# Nanobody mutations against a DUF309 domain-containing protein

The target is a DUF309 domain-containing protein from unclassified Ignavibacteria.

Target sequence: MEESEQFVKAVDQFNNADFFTAHDSFEELWSDCRTDGRDFLQGLVQLSVGMFHLISGNFKGAVSQLSKSVEKLERFTPKFSEIDVFYVVSKVKNLIFEIEDFQKNDESKSLKELITYFIFPIKYQKENHYGDKDN

Starting nanobody, numbered sequentially along the chain: QVQLQESGGGLVQPGGSLRLSCAASGSTNNLLIMGWYRQTPGNQRELVATILINGKAEYADSLKGRFTISRENAENTVYLQMNSLKPEDTAIYYCKYVKLVTYLGVEDYWGQGTQVTVSS

Predicted complex (target, then binder):
């Protein structure tokens, strides 16, 4: 399987907030995968499903799937398949906390605010973070 | 790109009713919030009602009990049922959709507006 092409497409779909399509794409990669990376792909499927539930207003379903995604993805920290897994897991954990806080205090926040402040990309690991342009 | 088209406006007598609709076309995934705003000459657009993708609705305080917002997600359409209309409800009514575009944020889309006139 050409992991880079089909995988990059699935990541792009996720990063463009097309979570339903992203979950389909990751699930197809998962079903074809016969390596140790199969559980990593399952984690990304669960992440995509969790995000879809979130933007659909199903907060219980979102927390459930996002929590399962953390359990799968933590095994692949800090980096796997060029992905900064530590970053993704950290962002998912923070998002779970914020969804649960939103549910307790939904009068003080809006769904728009939750999504716009806490949505995040599946991020590739950078080899050199300190270049001339960065610092 | 999302295009919005309002319909259902018109002339009505005080105490009457109208139902506005707004349909989205184009890239209609992730329409998180749909809403209605209205504008009178010389004033800024004011919120009438919003409705989230999960059906939770909020209304401007002065309009509670007279106006009802609803949405049909399968058709990407939002409705505003306006009852017990008063002359002060005369305005151009605009629909607004908020779409989640990327992890970087949302985009707002506005309709062209539909005139509602309440007069004897």
């Amino acid at each position: 399987m050409e992991e880079s092409e089909q995988f990059v497409k699935a990541v792009d779909q996720f990063n463009n907030a097309d979570f339903f399509t992203a979950h389909d794409s990751f699930e197809e990669l998962w079903s074809d995968c016969r390596t140790d990376g199969r559980d990593f792909l399952q984690g990304l499927v669960q992440l995509s499903v969790g995000m879809f539930h979130l933007i659909s207003g199903n907060f219980k379903g979102a927390v459930s799937q996002l929590s399962k995604s953390v359990e799968k993805l933590e095994r692949f920290t800090p980096k796997f398949s060029e992905i900064d897994v530590f970053y993704v897991v950290s962002k998912v954990k923070n998002l779970i906390f914020e969804i649960e806080d939103f549910q307790k205090n939904d009068e003080s926040k809006s769904l728009k605010e939750l999504i716009t402040y806490f949505i995040f990309p599946i991020k590739y690991q950078k080899e050199n973070h300190y270049g001339d342009k960065d610092n | 790109q999302v295009q919005l088209q309002e319909s259902g406006g018109g002339l009505v007598q005080p105490g009457g009713s109208l139902r506005l609709s707004c349909a989205a076309s184009g890239s209609t995934n992730n329409l998180l919030i749909m809403g209605w705003y209205r504008q009178t000459p010389g004033n800024q657009r004011e919120l009438v009602a919003t409705i989230l993708i999960n059906g939770k609705a909020e209304y401007a305080d002065s309009l509670k009990g007279r106006f009802t917002i609803s949405r049909e997600n399968a058709e990407n359409t939002v409705y505003l049922q306006m009852n017990s209309l008063k002359p002060e409800d005369t305005a151009i009514y605009y629909c607004k959709y908020v779409k989640l575009v990327t992890y970087l944020g949302v985009e707002d889309y506005w309709g062209q507006g539909t005139q509602v006139t309440v007069s004897s």

All structures and binding outcomes here are computed predictions, and none has been measured.

## Ile53Pro + Tyr103Phe

What happens when the nanobody takes proline in CDR2 and phenylalanine in CDR3?

The pair is expected to reduce affinity, so the starting design remains the parent. Ile53 normally rests against target Ser56. Tyr103 touches target Asn15, Phe120 and Pro121, and its backbone hydrogen-bonds to that of Asn15. The mutant has no reliable pose, and either proline's rigidity or the missing hydroxyl could be responsible.

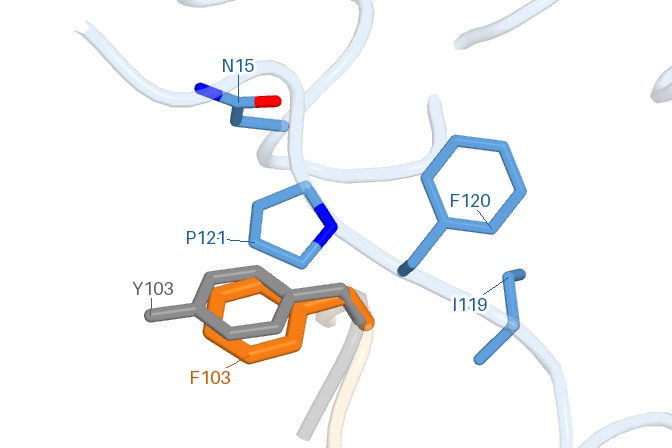
Tyr103Phe near target Asn15, Phe120 and Pro121, with the old side chain gray, the new one orange and target residues blue. In every panel, a dashed line is a polar contact in that particular model; the text goes by what most predictions agree on, which may be fewer bonds.

## Asn29Tyr

How does an aromatic ring fare at this CDR1 position?

It is predicted to be harmful and is dropped. Asn29 only grazes target Ala17, so there is little contact to lose, yet the tyrosine version cannot be placed with confidence. The old contacts do not explain the result.

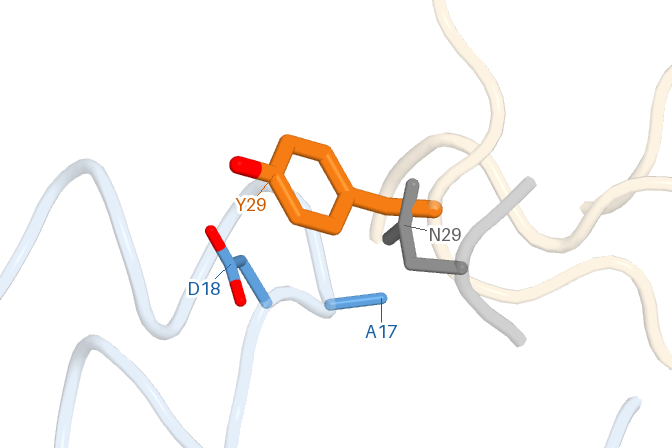
Asn29Tyr beside target Ala17 and Asp18.

## Leu32Arg + Ile33Leu + Tyr103Arg

What comes of two new arginines and a swap of isoleucine for leucine?

Affinity is expected to fall sharply, and the parent stays. In CDR1, Leu32 lies against target Ile55 and Ile115, and Ile33 against target Lys112. Putting charges in place of both Leu32 and Tyr103 plausibly disrupts nonpolar packing, but the model settles on no pose, and no single mutation can be blamed.

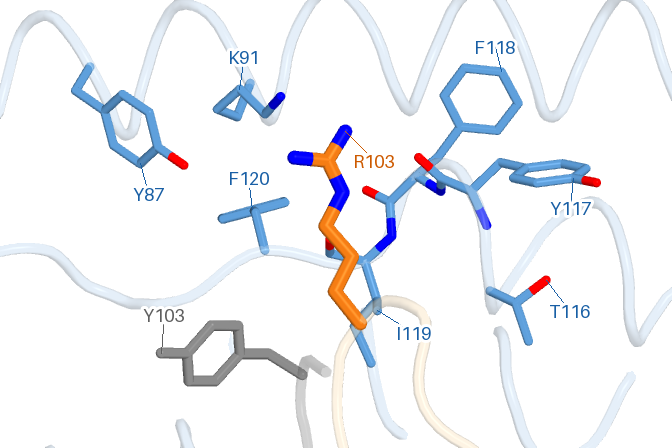
Tyr103Arg, laid onto the parent's pose, with target residues including Thr116, Ile119 and Phe120.

## Ile53Tyr

What does tyrosine do at position 53 of CDR2?

This mutation is expected to enhance affinity, and the design becomes the parent. Tyr53 meets target Ser56 just as isoleucine does. The new contacts come from its neighbor, nanobody Asn54, which now packs against Ser56 and hydrogen-bonds to its backbone. The benefit may therefore be indirect, arising from how the loop sits.

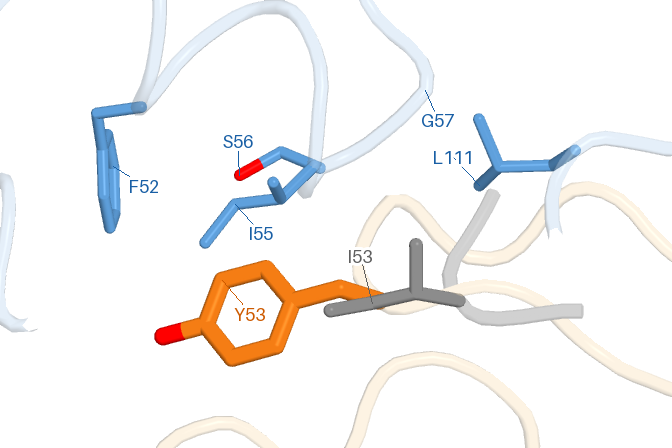
Ile53Tyr near target Ile55, Ser56, Gly57 and Leu111.

## Tyr103Arg

How does arginine at 103 fare on its own?

It is predicted to be very harmful, leaving the Ile53Tyr parent in place. No dependable pose survives. Arginine could in principle keep the backbone hydrogen bond to target Asn15, so the likelier problem is that a flexible, charged chain replaces a ring lying against target Phe120 and Pro121.

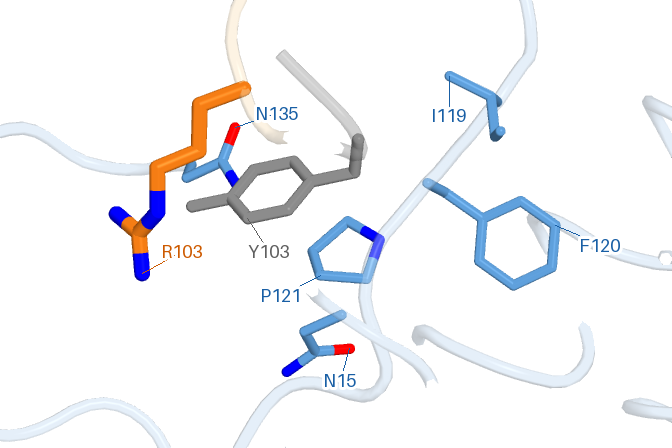
Tyr103Arg, laid onto the parent's pose, near target Asn15, Phe120 and Pro121.

## Asn54Phe + Lys96Asn

What follows from exchanging a CDR2 amide for a ring while removing a CDR3 charge?

A large reduction in affinity is expected, and neither mutation is kept. Asn54 hydrogen-bonds to target Asn58 and to the backbone at Ser56 and Gly57, whereas a phenylalanine side chain has no polar group to offer. Lys96 sits close to target Lys112, so removing it might ease repulsion. Any such relief fails to rescue the pair, whose pose is uncertain.

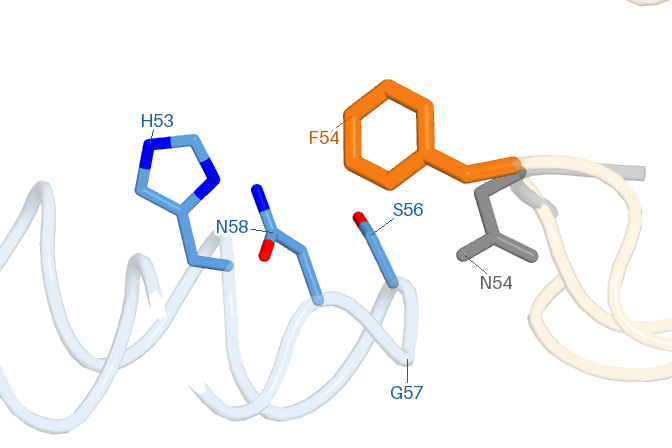
Asn54Phe beside target Ser56, Gly57 and Asn58.

## Val98Gly + Thr102Ile

What if one CDR3 side chain disappears and another becomes nonpolar?

The combination is predicted to be strongly harmful and is set aside. Val98 packs against target Lys112, while Thr102 lightly brushes target Asn15, Asn16 and Ala17. Glycine gives up side-chain packing and may loosen the loop, and isoleucine removes a hydroxyl near polar groups. Without a trustworthy pose, both remain possibilities.

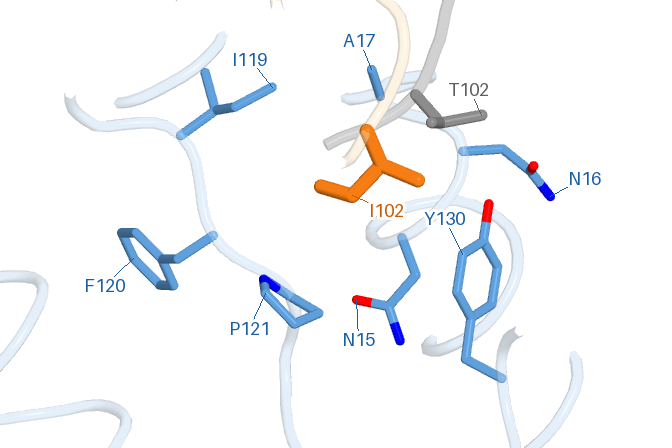
Thr102Ile near target Asn15, Asn16 and Ala17.

## Asn30Tyr + Leu100Phe

How does the interface respond to aromatic residues in both CDR1 and CDR3?

Expected affinity drops steeply, so the parent is unchanged. Asn30 touches target Ala17 and hydrogen-bonds to its backbone, and Leu100 nestles among target Ala17, Ile115 and Ile119. Two rings may crowd this shared area or cost the hydrogen bond, though the mutant gives no firm pose to check.

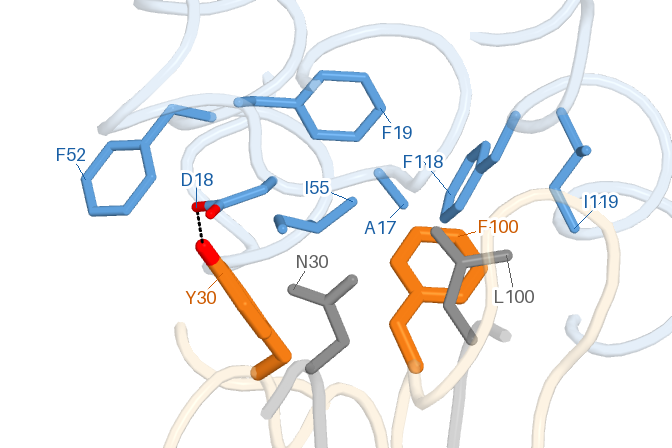
Leu100Phe + Asn30Tyr around target Ala17, Ile55 and Ile119.

## Tyr103Glu

What does a negative charge do at 103?

Glutamate is expected to reduce affinity greatly and is discarded. As with arginine, the model finds no convincing arrangement. Since charges of both signs fare badly, the target surface at Phe120 and Pro121 seems to favor a broad, uncharged partner.

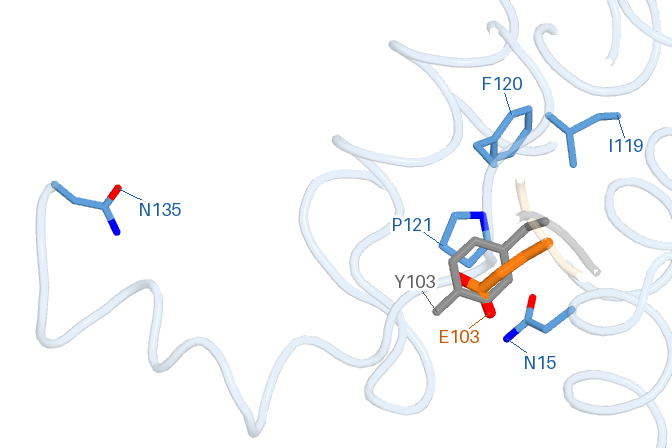
Tyr103Glu near target Asn15, Phe120 and Pro121.

## Leu100Glu + Tyr103Leu + Leu104Ile

What is the effect of these three CDR3 mutations together?

They are predicted to be severely harmful, and the parent stands. Glu100 would bring a charge to the nonpolar patch at target Ile115 and Ile119, while Leu103 would offer target Phe120 and Pro121 less surface than a ring. Leu104 has no lasting target contact to lose. The pose is unresolved, and the separate effects are unknown.

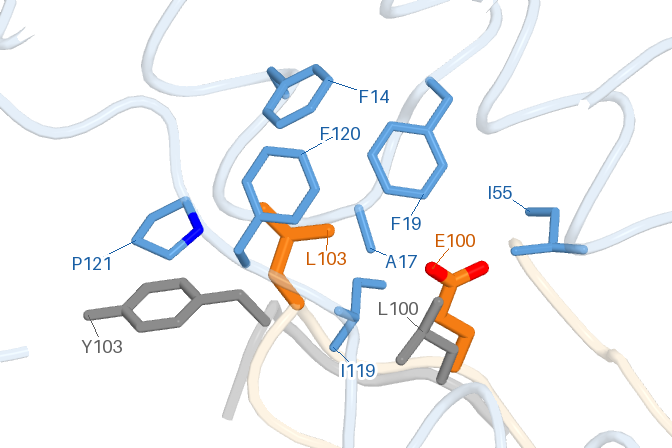
Leu100Glu + Tyr103Leu, laid onto the parent's pose, near target Ala17, Ile119, Phe120 and Pro121.

## Leu52Ser + Tyr53Ile + Thr102Asn

What happens when isoleucine returns to 53 alongside two small polar residues?

The set is predicted to be harmless but no real improvement, so the Ile53Tyr parent stays. Ser52 gives up leucine's contact with target Leu111. Ile53 still touches target Ser56, but nanobody Asn54 loses its packing and hydrogen bonds there. Meanwhile, Asn102 settles against target Asn16, which threonine only skims. Gains and losses may cancel.

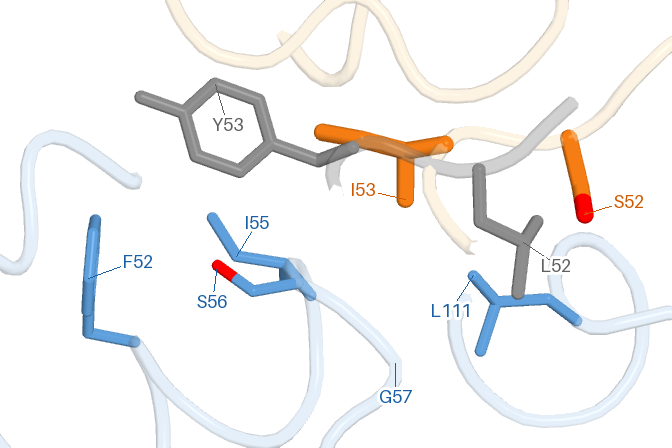
Tyr53Ile + Leu52Ser near target Ile55, Ser56 and Leu111.

## Leu100Met + Val106Ile + Asp108Asn

How do three chemically conservative CDR3 mutations fare?

Together they are expected to reduce affinity substantially, and none is carried forward. Val106 packs against target Lys112, and Asp108 forms a salt bridge with that lysine, which neutral asparagine cannot do. Methionine also changes the shape presented to target Ala17, Ile115 and Ile119. Any of these could account for the lack of a credible pose.

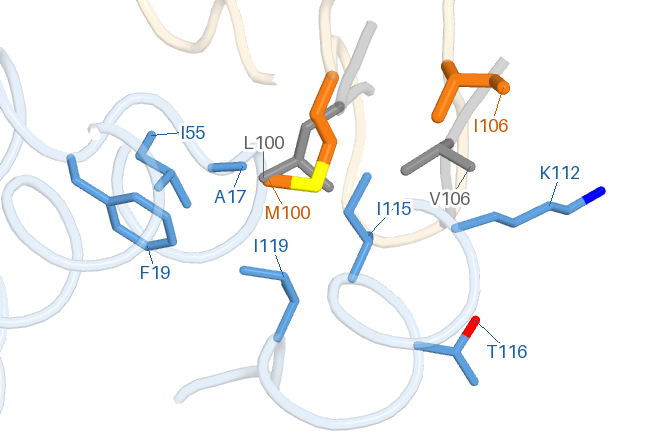
Leu100Met + Val106Ile near target Lys112, Ile115 and Ile119.

## Asn30Tyr + Leu32Trp

What do two larger side chains do in CDR1?

The prediction is that they are very harmful, and the parent is retained. Asn30 hydrogen-bonds to the backbone of target Ala17, and Leu32 leans on target Ile55. The mutant is not reliably placed, perhaps for lack of room. Both designs containing Asn30Tyr fare badly, but neither tests it alone.

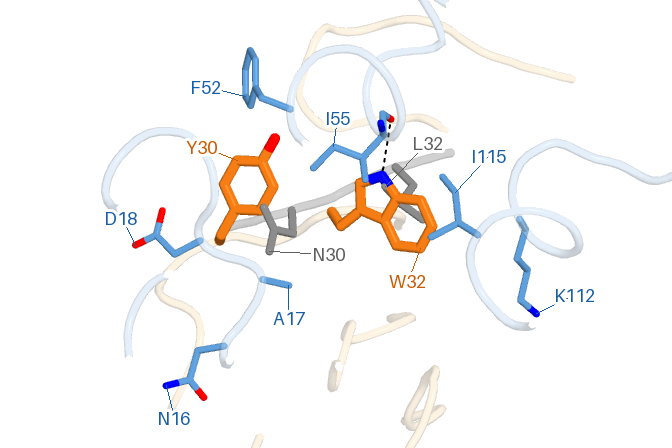
Asn30Tyr + Leu32Trp near target Ala17, Asp18, Ile55 and Ile115.

## Asp108Gln

What happens when only this CDR3 aspartate changes?

Affinity is expected to decline markedly, so Asp108 stays. Glutamine is longer and uncharged, cannot form the salt bridge to target Lys112, and yields no well-defined pose. This suggests that the charge matters, in keeping with the earlier design containing Asp108Asn.

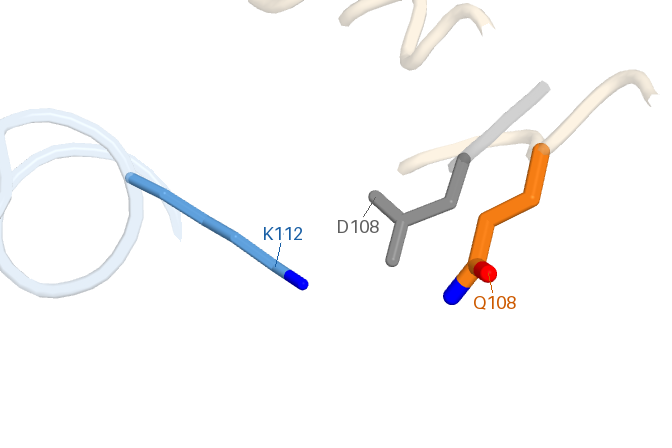
Asp108Gln beside target Lys112.

## Thr102Ile

How does isoleucine at 102 behave with Val98 left intact?

Even alone it is predicted to be highly harmful, and it is dropped. Thr102 makes only glancing contact with target Asn15, Asn16 and Ala17, yet the mutant has no dependable pose. Because asparagine is tolerated in an earlier combination, this spot may need a compact polar side chain.

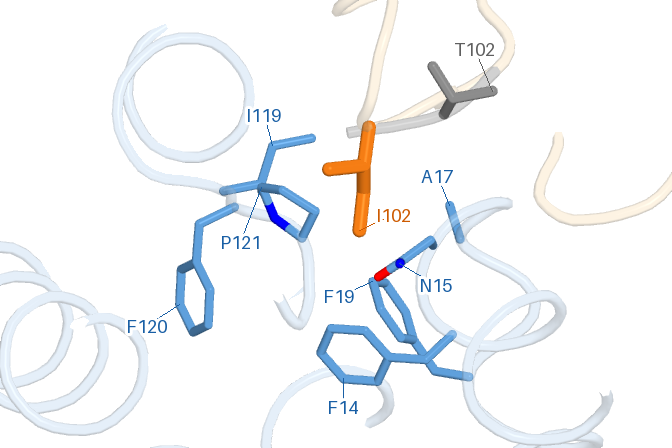
Thr102Ile near target Asn15, Ala17 and Ile119.

## Leu100Ile

What difference does an isomer of leucine make at 100?

It is expected to reduce affinity heavily, so leucine stays. Isoleucine has the same size and nonpolar character but branches closer to the backbone, and the model cannot place it confidently. The fit against target Ala17, Ile115 and Ile119 apparently depends on shape as well as hydrophobicity.

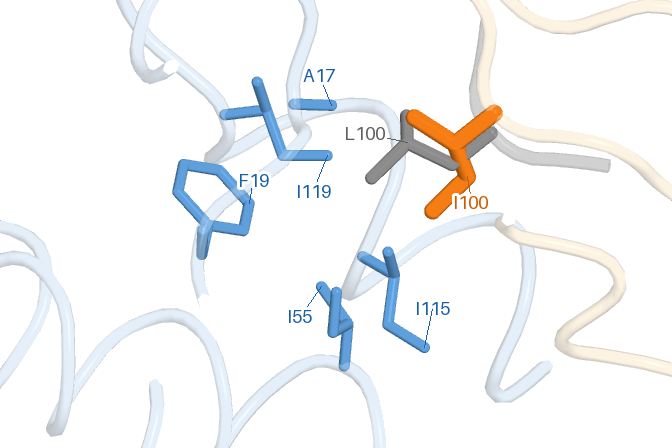
Leu100Ile near target Ala17, Ile115 and Ile119.

## Thr102Ser + Tyr103Trp

What comes of a smaller residue at 102 beside a larger ring at 103?

The pair is predicted to be helpful and joins Ile53Tyr in the new parent. Ser102 packs against target Asn16, where threonine scarcely makes contact. Trp103 preserves the backbone hydrogen bond to target Asn15 and the packing against Asn15, Phe120 and Pro121. Its broader ring may cover that surface better, or serine may let the loop sit closer, but neither mutation is tested alone.

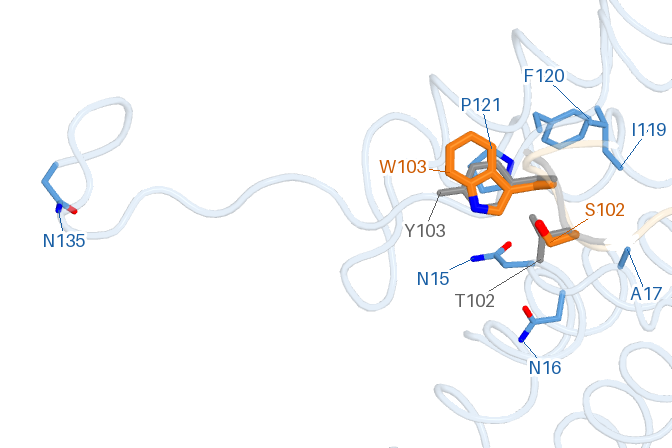
Tyr103Trp + Thr102Ser near target Asn15, Asn16, Phe120 and Pro121.

## Asn29Arg + Leu52Asp + Tyr53Ile

What is the result of adding charges to CDR1 and CDR2 while restoring Ile53?

The three are expected to enhance affinity, and all are kept. Asn29 has no steady contact in the parent, whereas Arg29 packs against target Asp18 and forms a salt bridge with it. Asp52 still touches target Leu111. Ile53 reaches beyond target Ser56, tyrosine's partner, to Ile55, Gly57 and Leu111.

Elsewhere in the nanobody, Leu32 shifts from target Ile55 to Ile115, and Asn54 loses its packing and backbone-to-backbone hydrogen bond with target Ser56. The salt bridge and wider packing plausibly outweigh these losses, though the credit cannot be divided.

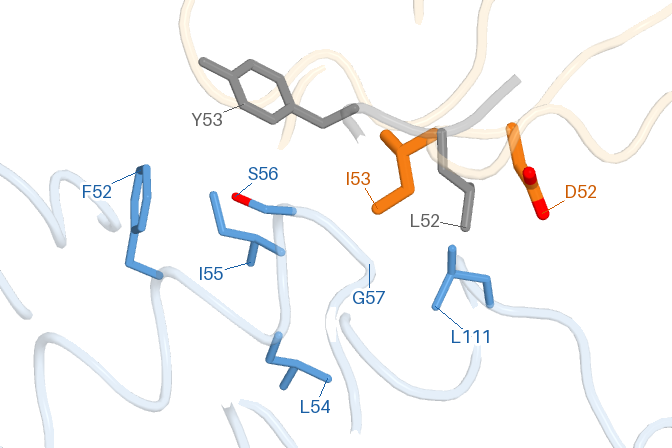
Tyr53Ile + Leu52Asp near target Ile55, Ser56, Gly57 and Leu111.

## Asn29Arg + Leu52Asp + Thr102Ser + Tyr103Trp

Which design comes out best overall?

It is the last one, which carries these four mutations and has position 53 back at isoleucine. Its interface is modelled with confidence, and its predicted affinity is far better than that of the starting design.

Final nanobody: QVQLQESGGGLVQPGGSLRLSCAASGSTRNLLIMGWYRQTPGNQRELVATIDINGKAEYADSLKGRFTISRENAENTVYLQMNSLKPEDTAIYYCKYVKLVSWLGVEDYWGQGTQVTVSS

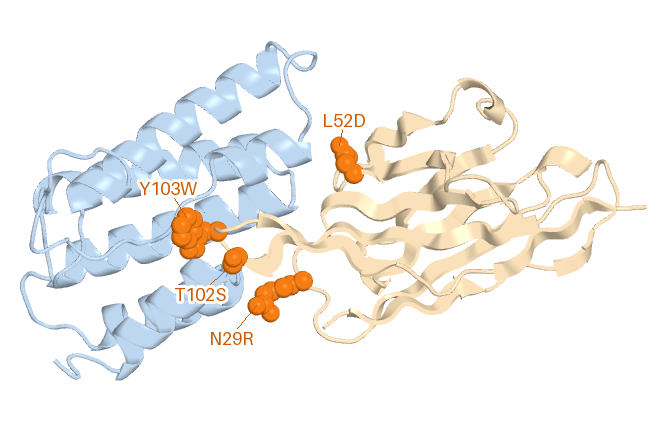
The final complex, with the target pale blue, the nanobody pale orange and side chains that differ from the start as orange spheres.

What does this target want from a binder?

In CDR3, the predictions favor leucine at 100 against target Ala17, Ile115 and Ile119, and a small polar residue at 102 beside target Asn16. They favor tryptophan or tyrosine at 103, lying on target Phe120 and Pro121 with a backbone hydrogen bond to Asn15. Aspartate at 108 also appears worth keeping, although its salt bridge to target Lys112 is not among the final design's main contacts.

In CDR1, the favored arrangement pairs Arg29 with target Asp18, lets Asn30 hydrogen-bond to the Ala17 backbone, and packs aliphatic Leu32 and Ile33 against target Ile115 and Lys112. CDR2 is more accommodating: isoleucine or tyrosine can serve at 53 near target Ser56, and polar residues are tolerated at 52 in combination, while Asn54 hydrogen-bonds to the backbone of target Gly57.

The predictions argue most directly against a charge at 103, isoleucine at 100 or 102, glutamine at 108 and tyrosine at 29. Bulky rings at 30, 32, 54 and 100 also look unfavorable, though that evidence comes only from combined mutations.